The target is a mycobacterial ESAT-6-like protein: MVVTSAENDAGGRSLQIIPERVDSLAGEIGAATAQFGNALRGVDDEVRNLLGTGWQGTPGSQFHDAFVEWHNGASKVVSGMTELVEALRTAAQSFHNADQPR

The starting design is an 80-residue minibinder: SEKEKAFKILMNTLKAAKNLILKLAKVDPEKGEKRKKDIEENFKKVVKKLGFDEDKDLLETYEKFIKSFEKEFEKVKKEN

The two are predicted to dock like this:
Amino acid sequence: MVVTSAENDAGGRSLQIIPERVDSLAGEIGAATAQFGNALRGVDDEVRNLLGTGWQGTPGSQFHDAFVEWHNGASKVVSGMTELVEALRTAAQSFHNADQPR
Amino acid sequence: SEKEKAFKILMNTLKAAKNLILKLAKVDPEKGEKRKKDIEENFKKVVKKLGFDEDKDLLETYEKFIKSFEKEFEKVKKEN
């Protein structure tokens, strides 16, 4: 779809499509970032329940340590993607301003 | 079992990470590949530490997911 149009550009039509594509991708990445962050937050409660009710001792400590390591690495990805979404939104606004008459 | 519950919990987060990485790869395949590597390496440590690779059913589920993720990622790269 949009990529095919950009590949065949012989002139200015690709410029008008690029800001819309960038904005759409920022929206998609933003939603996926929020879903990932929500999944991590939802898992925090499930982990607490599992450790509090069943998985204790050495197996519970191993799970807690593994979860913390995973959660830390995943949280860094969420933070980096939040910054990317902001950059994409800024770029989309710049293309929108340049592409439209005032 | 608690191991199966833990596996399901963690696999759900990995599925969400995959969705994000595939969206990123549409915009920046190089950044997408870096994030995929980071996430997979971090999750692999969890798989080994919790012994998911010692349970044939859990390992098969995990390996099937990783193979599918690789195929999807390569498809997105070809589209860009």

The site is a long, largely nonpolar face formed by the target's helices. Target Leu25, Ile29 and Met81 lie toward one end, Phe36 and Trp70 in the middle, and Phe63 and the loop residue Trp55 toward the other. The binder lays its first helix along this face, with its second helix alongside, crossing target Trp70.

All structures and changes in binding come from a computational model that evaluates predicted interfaces; nothing is measured. Each round edits the parent, the best design so far.

Round 1 makes Arg35Tyr, in the binder's second helix, and is predicted to improve binding. The arginine lies against target Val77, and the tyrosine keeps that contact while also reaching Met81. An uncharged side chain probably suits these nonpolar neighbours better than a charged one. Tyr35 is carried forward.

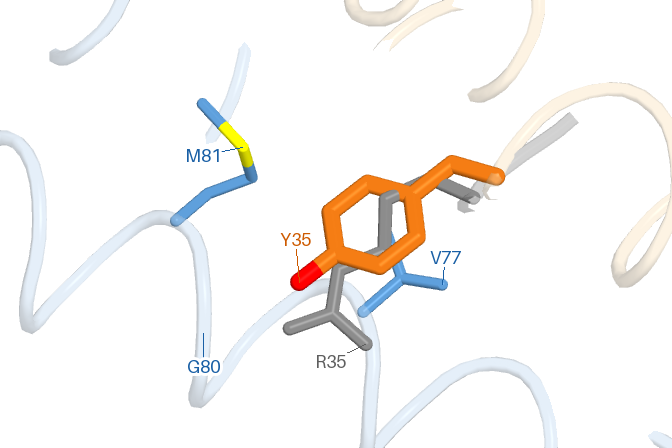
Arg35Tyr beside target Val77, Gly80 and Met81, with the old side chain in gray, the new one in orange and target residues in blue. The close-ups each come from a single predicted structure, whose polar contacts are dashed; the description keeps to bonds found in a majority of the models.

Round 2 tries Val27Asn, at the end of the first helix. The design is predicted to bind more weakly. Valine touches target Leu25 and Ile29, whereas asparagine keeps only Leu25. A polar amide is likely a poor partner for two aliphatic side chains, and the parent stays.

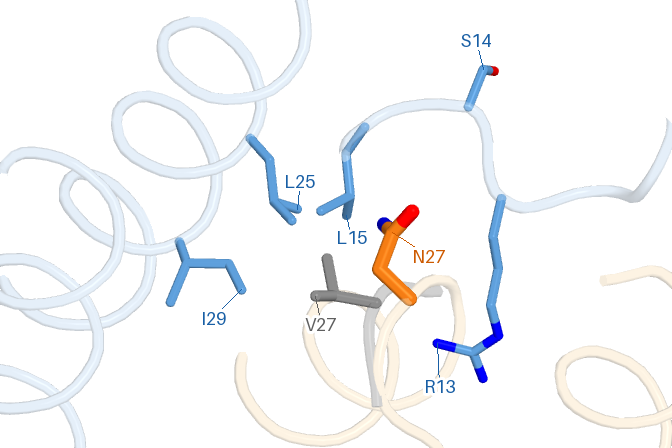
Val27Asn with target Leu15, Leu25 and Ile29.

Round 3 combines Leu14Phe + Phe43Tyr, one in each of the first two helices. By the model, this design is far less likely to bind. Binder Leu14 only grazes target Trp70, and its replacement has no stable target contact, while position 43 meets Trp70 with either ring. Elsewhere, binder Thr13 loses its hydrogen bond to Trp70, and Ala6 and Leu10 come away from target Trp55 and Phe63. The added bulk may shift how the helices sit, though neither edit can be blamed alone. Both are dropped.

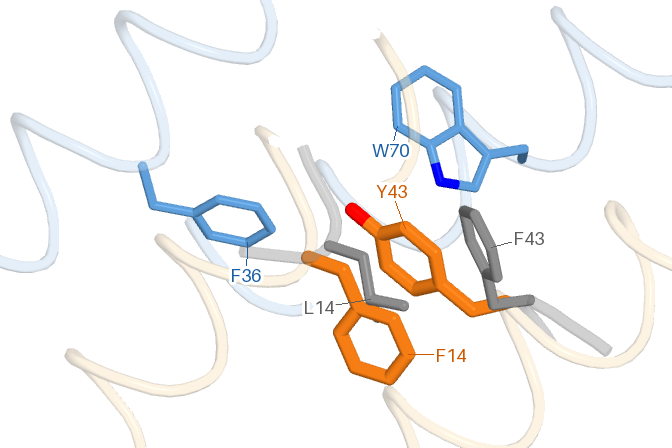
Leu14Phe + Phe43Tyr with target Phe36 and Trp70.

Round 4, Leu24Gln in the first helix, is predicted to impair binding severely. Both side chains touch target Met81, although binder Ile39 loses target Phe36. The likely cost is chemical: an amide pressed against methionine gives up water without gaining a good hydrogen-bond partner. Leu24 stays.

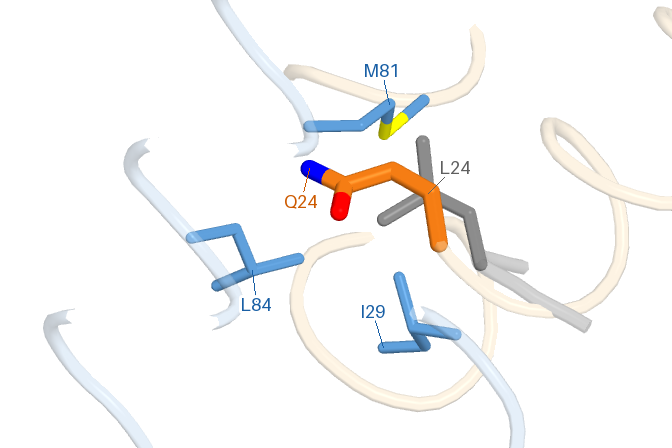
Leu24Gln among target Ile29, Met81 and Leu84.

Round 5 returns to the second helix with Tyr35Gly, and predicted binding is much weaker. The tyrosine's contacts with target Val77 and Met81 disappear, and a new salt bridge from binder Lys23 to target Glu28 does not make up the difference. Glycine probably leaves the patch uncovered and may also loosen the helix. The parent keeps Tyr35.

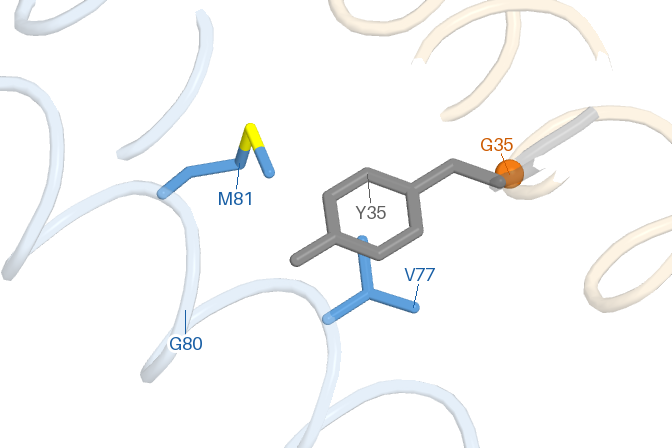
Tyr35Gly with target Val77, Gly80 and Met81.

Round 6 makes Leu14Met + Lys23Tyr + Asp28Thr + Val46Ala. The model finds the result far less likely to bind. In the parent, Leu14 grazes target Trp70, Lys23 rests on target Glu28 and Ala32, the loop residue Asp28 has no regular partner, and Val46 meets target Ala66 and Trp70. The variant cannot be placed reliably on the target, so there are no new contacts to explain the loss. None of the edits is kept.

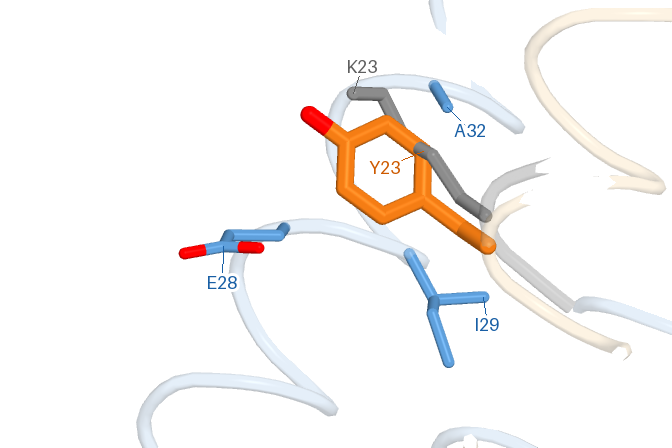
Lys23Tyr with target Glu28, Ile29 and Ala32.

Round 7 pairs Glu2Asp + Leu24Lys, toward opposite ends of the first helix, and is predicted to impair binding greatly. The parent's Glu2 lies against target Leu50 and Trp55, and its Leu24 against target Met81. Again the variant's placement is uncertain. A charge beside Met81 is a plausible cause, given the glutamine result, but the two effects cannot be separated. The parent stands.

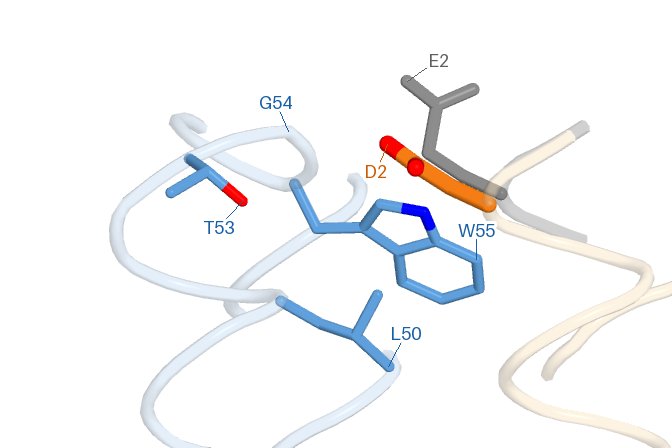
Glu2Asp near target Leu50, Gly54 and Trp55.

Round 8 puts Asp28Trp in the loop after the first helix. This design is predicted to bind more weakly. The aspartate has no lasting contact with the target, while the tryptophan reaches target Leu84. Other contacts shift both ways: target Trp70, for example, gains binder Leu10 and loses binder Val46. The contacts do not clearly explain the result, and the edit is discarded.

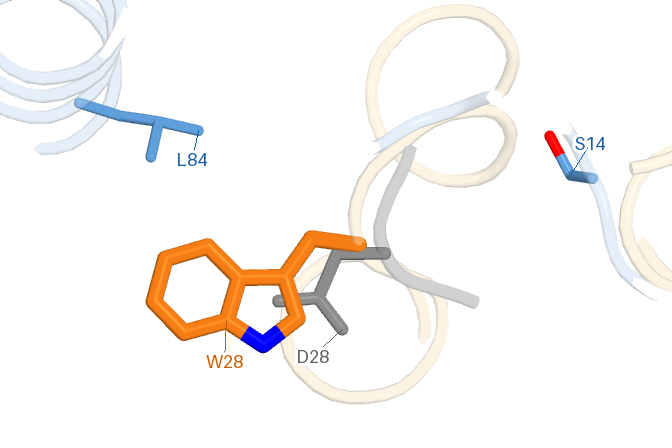
Asp28Trp with target Ser14 and Leu84.

Round 9 tests Leu24Arg, which makes binding far less likely, by the model. Arginine retains the leucine's contact with target Met81, adds Leu84 and donates a hydrogen bond to the backbone of Gly80. As with glutamine, binder Ile39 loses target Phe36. The extra contacts apparently cannot pay for placing a large, charged group in nonpolar surroundings, so Leu24 remains.

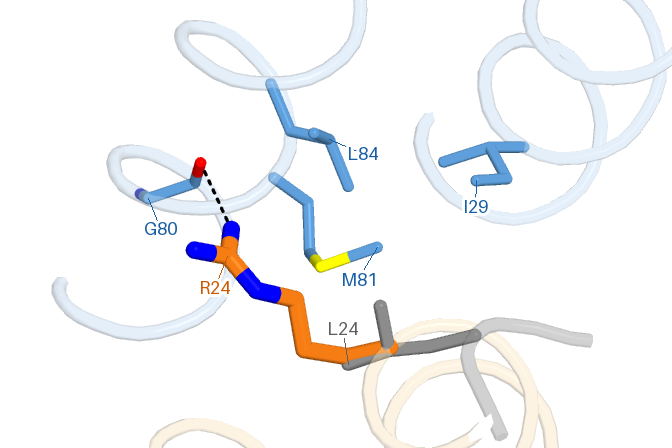
Leu24Arg among target Ile29, Gly80, Met81 and Leu84.

Round 10 joins Ala16His + Leu50Lys, in the first and second helices, and leaves predicted binding about the same. His16 keeps the alanine's contact with target Phe36 and adds Gln35 and Ala39. Lys50 keeps target Gln62, Phe63 and Ala66, adding Trp55 and a hydrogen bond to the Gln62 backbone. Binder Glu2 and Ala6 both lose Trp55, however, which may cancel the gains. The parent is unchanged.

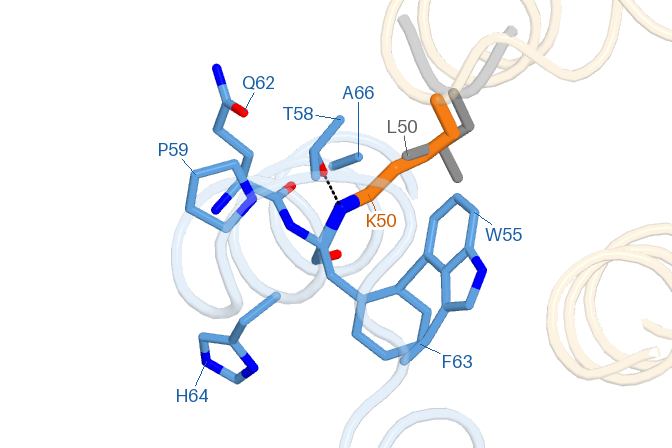
Leu50Lys with target Trp55, Gln62, Phe63 and Ala66.

Round 11 makes Asn12Lys in the first helix, and the design is predicted to bind more tightly. The asparagine has no consistent target partner, but the lysine forms a salt bridge with target Glu46. Its length and positive charge probably let it use an acidic residue bordering the nonpolar face, although several packing contacts also shift. Lys12 joins the parent.

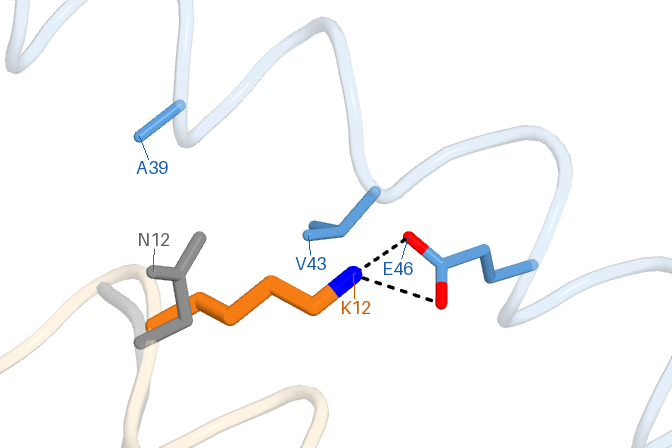
Asn12Lys with target Ala39, Val43 and Glu46.

Round 12 brings Val27Leu + Val76Ile, a pair predicted to improve binding. Like the parent's valine, Leu27 touches target Leu25 and Ile29, and it also extends to Leu88. Position 76, in the third helix, makes no stable target contact before or after. Fuller packing at 27 is the likelier explanation, but an effect of Ile76 on the binder's fold cannot be excluded. Both are carried forward.

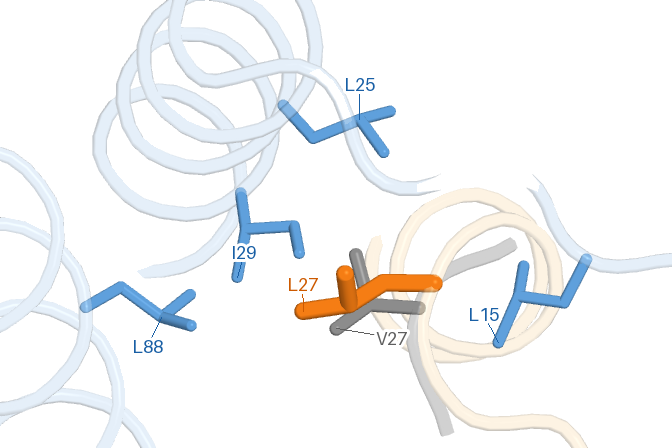
Val27Leu among target Leu15, Leu25, Ile29 and Leu88.

Round 13 tries Leu50Gly, at the end of the second helix. By the model, the design is about as likely to bind as the parent. Leucine covers target Gln62, Phe63 and Ala66, whereas glycine merely brushes Ala66. Binder Phe52 now meets Phe63 and binder Val46 meets target Trp70, which may compensate. The edit is not adopted in this round.

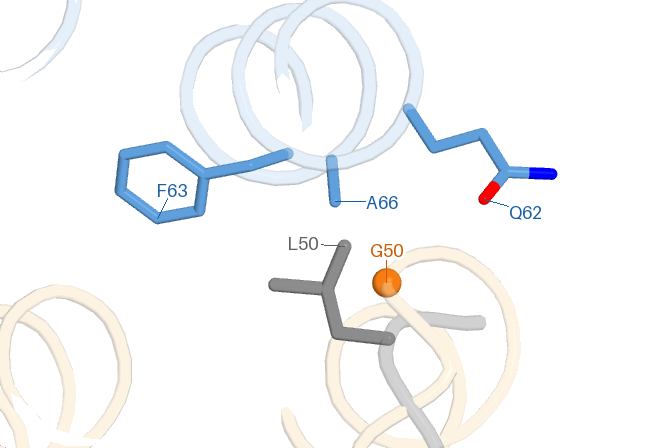
Leu50Gly with target Gln62, Phe63 and Ala66.

Round 14, Glu2Pro at the start of the first helix, makes little difference to predicted binding. Proline keeps the glutamate's contacts with target Gly54 and Trp55 and gives up Leu50. The first turn of a helix generally accepts proline, which may explain the tolerance. The parent stays as it is.

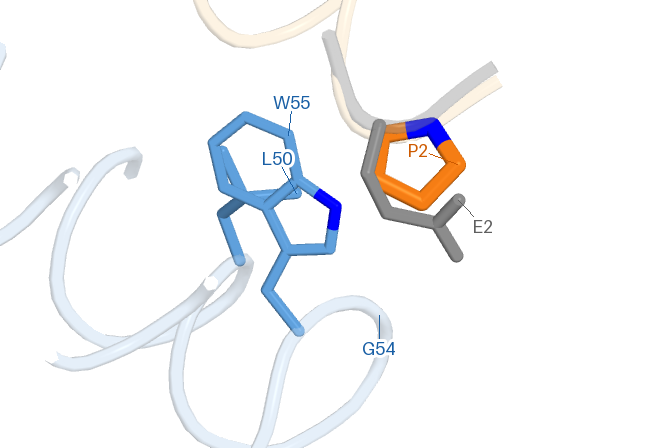
Glu2Pro with target Leu50, Gly54 and Trp55.

Round 15 combines Glu2Pro + Ala16Pro + Lys31Leu + Leu50Gly, and the model predicts tighter binding. Pro2 retains only target Trp55, and Pro16 sits on target Phe36 as the alanine does. Position 31, in the second helix, skims target Leu84 with either side chain, and Gly50 loses the leucine's contacts. Elsewhere, binder Lys12 gains target Val43, binder Val46 gains target Trp70 as Leu10 loses it, and binder Lys23 forms a salt bridge with target Glu28.

The edits at 2 and 50 are each about neutral alone, which points to Pro16, Leu31 or the combination, but the contacts do not settle which. All four enter the parent.

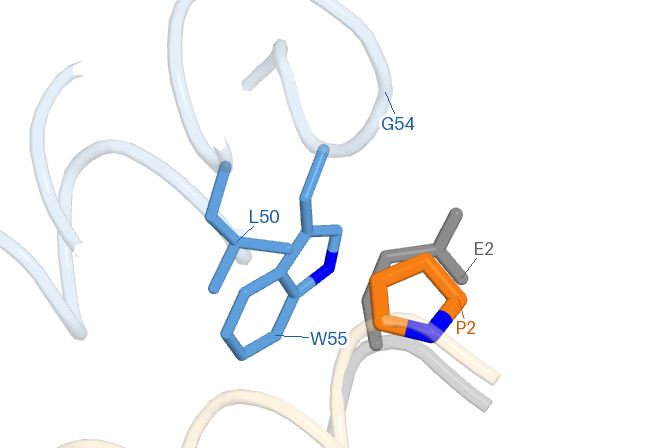
Glu2Pro beside target Leu50, Gly54 and Trp55.

Round 16 makes Asn19Val + Leu24Trp, both in the first helix, and is predicted to impair binding. Position 19 hardly reaches target Ala32 in either form. Trp24 trades the leucine's contact with target Met81 for Ile29, Leu84 and Leu88. The large ring may fit this spot less well than leucine despite touching more, though Val19 could contribute. Neither is kept.

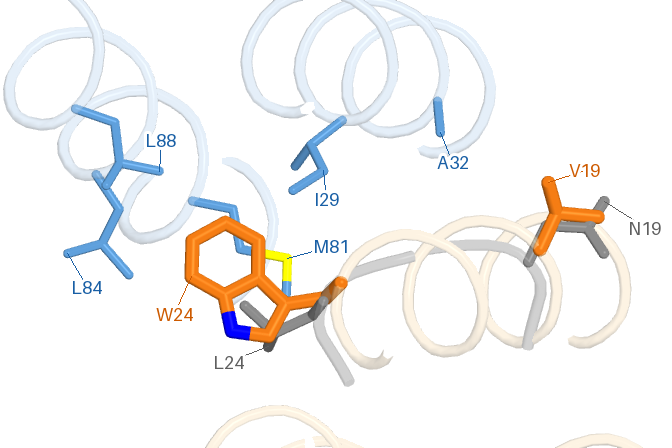
Asn19Val + Leu24Trp with target Ile29, Ala32, Met81, Leu84 and Leu88.

Round 17 tests Tyr35Val, with essentially no change in predicted binding. Valine only lightly touches target Val77 and Met81, on which the tyrosine rests. Taken with arginine and glycine, this suggests that the position wants an uncharged side chain with some nonpolar bulk, and that a ring is optional. Tyr35 stays.

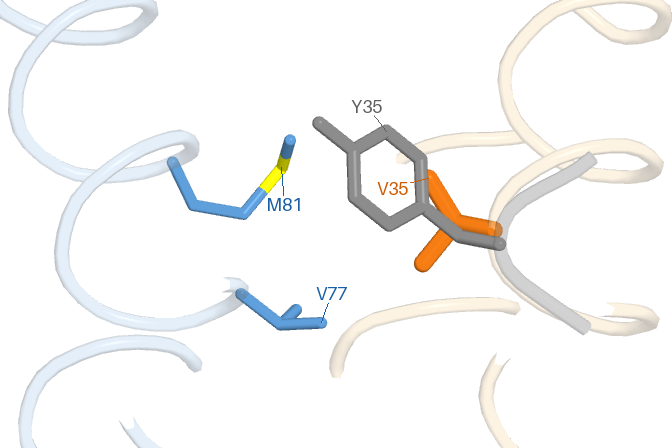
Tyr35Val with target Val77 and Met81.

The best design overall is the parent from round 15: SPKEKAFKILMKTLKPAKNLILKLAKLDPELGEKYKKDIEENFKKVVKKGGFDEDKDLLETYEKFIKSFEKEFEKIKKEN

It carries Glu2Pro + Asn12Lys + Ala16Pro + Val27Leu + Lys31Leu + Arg35Tyr + Leu50Gly + Val76Ile. It is predicted to bind far more tightly than the starting design, and its interface is modelled with confidence.

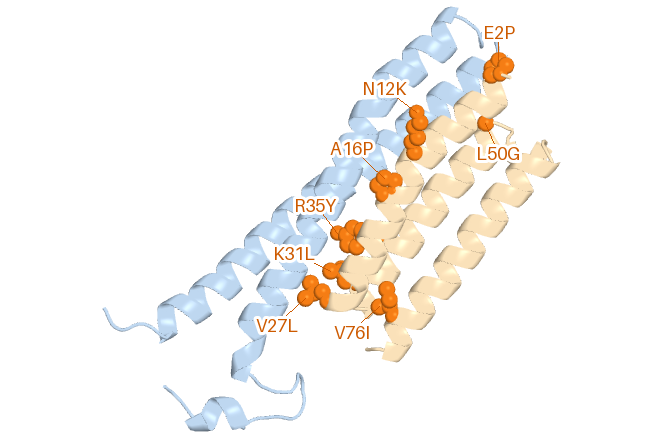
The whole final complex, with the target in pale blue, the binder in pale orange and side chains that differ from the start as orange spheres.

Against this target, the predictions favor nonpolar side chains of fitting size over target Leu25, Ile29, Val77, Met81 and Leu88. On the binder, that means leucine at 24, an aliphatic residue such as leucine at 27, and tyrosine or valine at 35. In the middle, the favored design covers target Phe36 with binder Pro16 and Ala17, and surrounds target Trp70 with binder Ile39, Phe43, Val46 and a hydrogen bond from Thr13, though none of these is tested alone. At the far end, binder Ala6 and Leu10 help cover target Trp55 and Phe63, while positions 2 and 50 tolerate change.

Positive charge is favored where it meets an acid, most clearly binder Lys12 opposite target Glu46, and other lysines pair with target Glu28 and Glu69. The predictions argue against polar or charged residues at binder position 24, asparagine at 27, tryptophan at 28, glycine at 35, and enlarging 14 and 43 together. They favor matching each patch's chemistry over simply touching more of the target.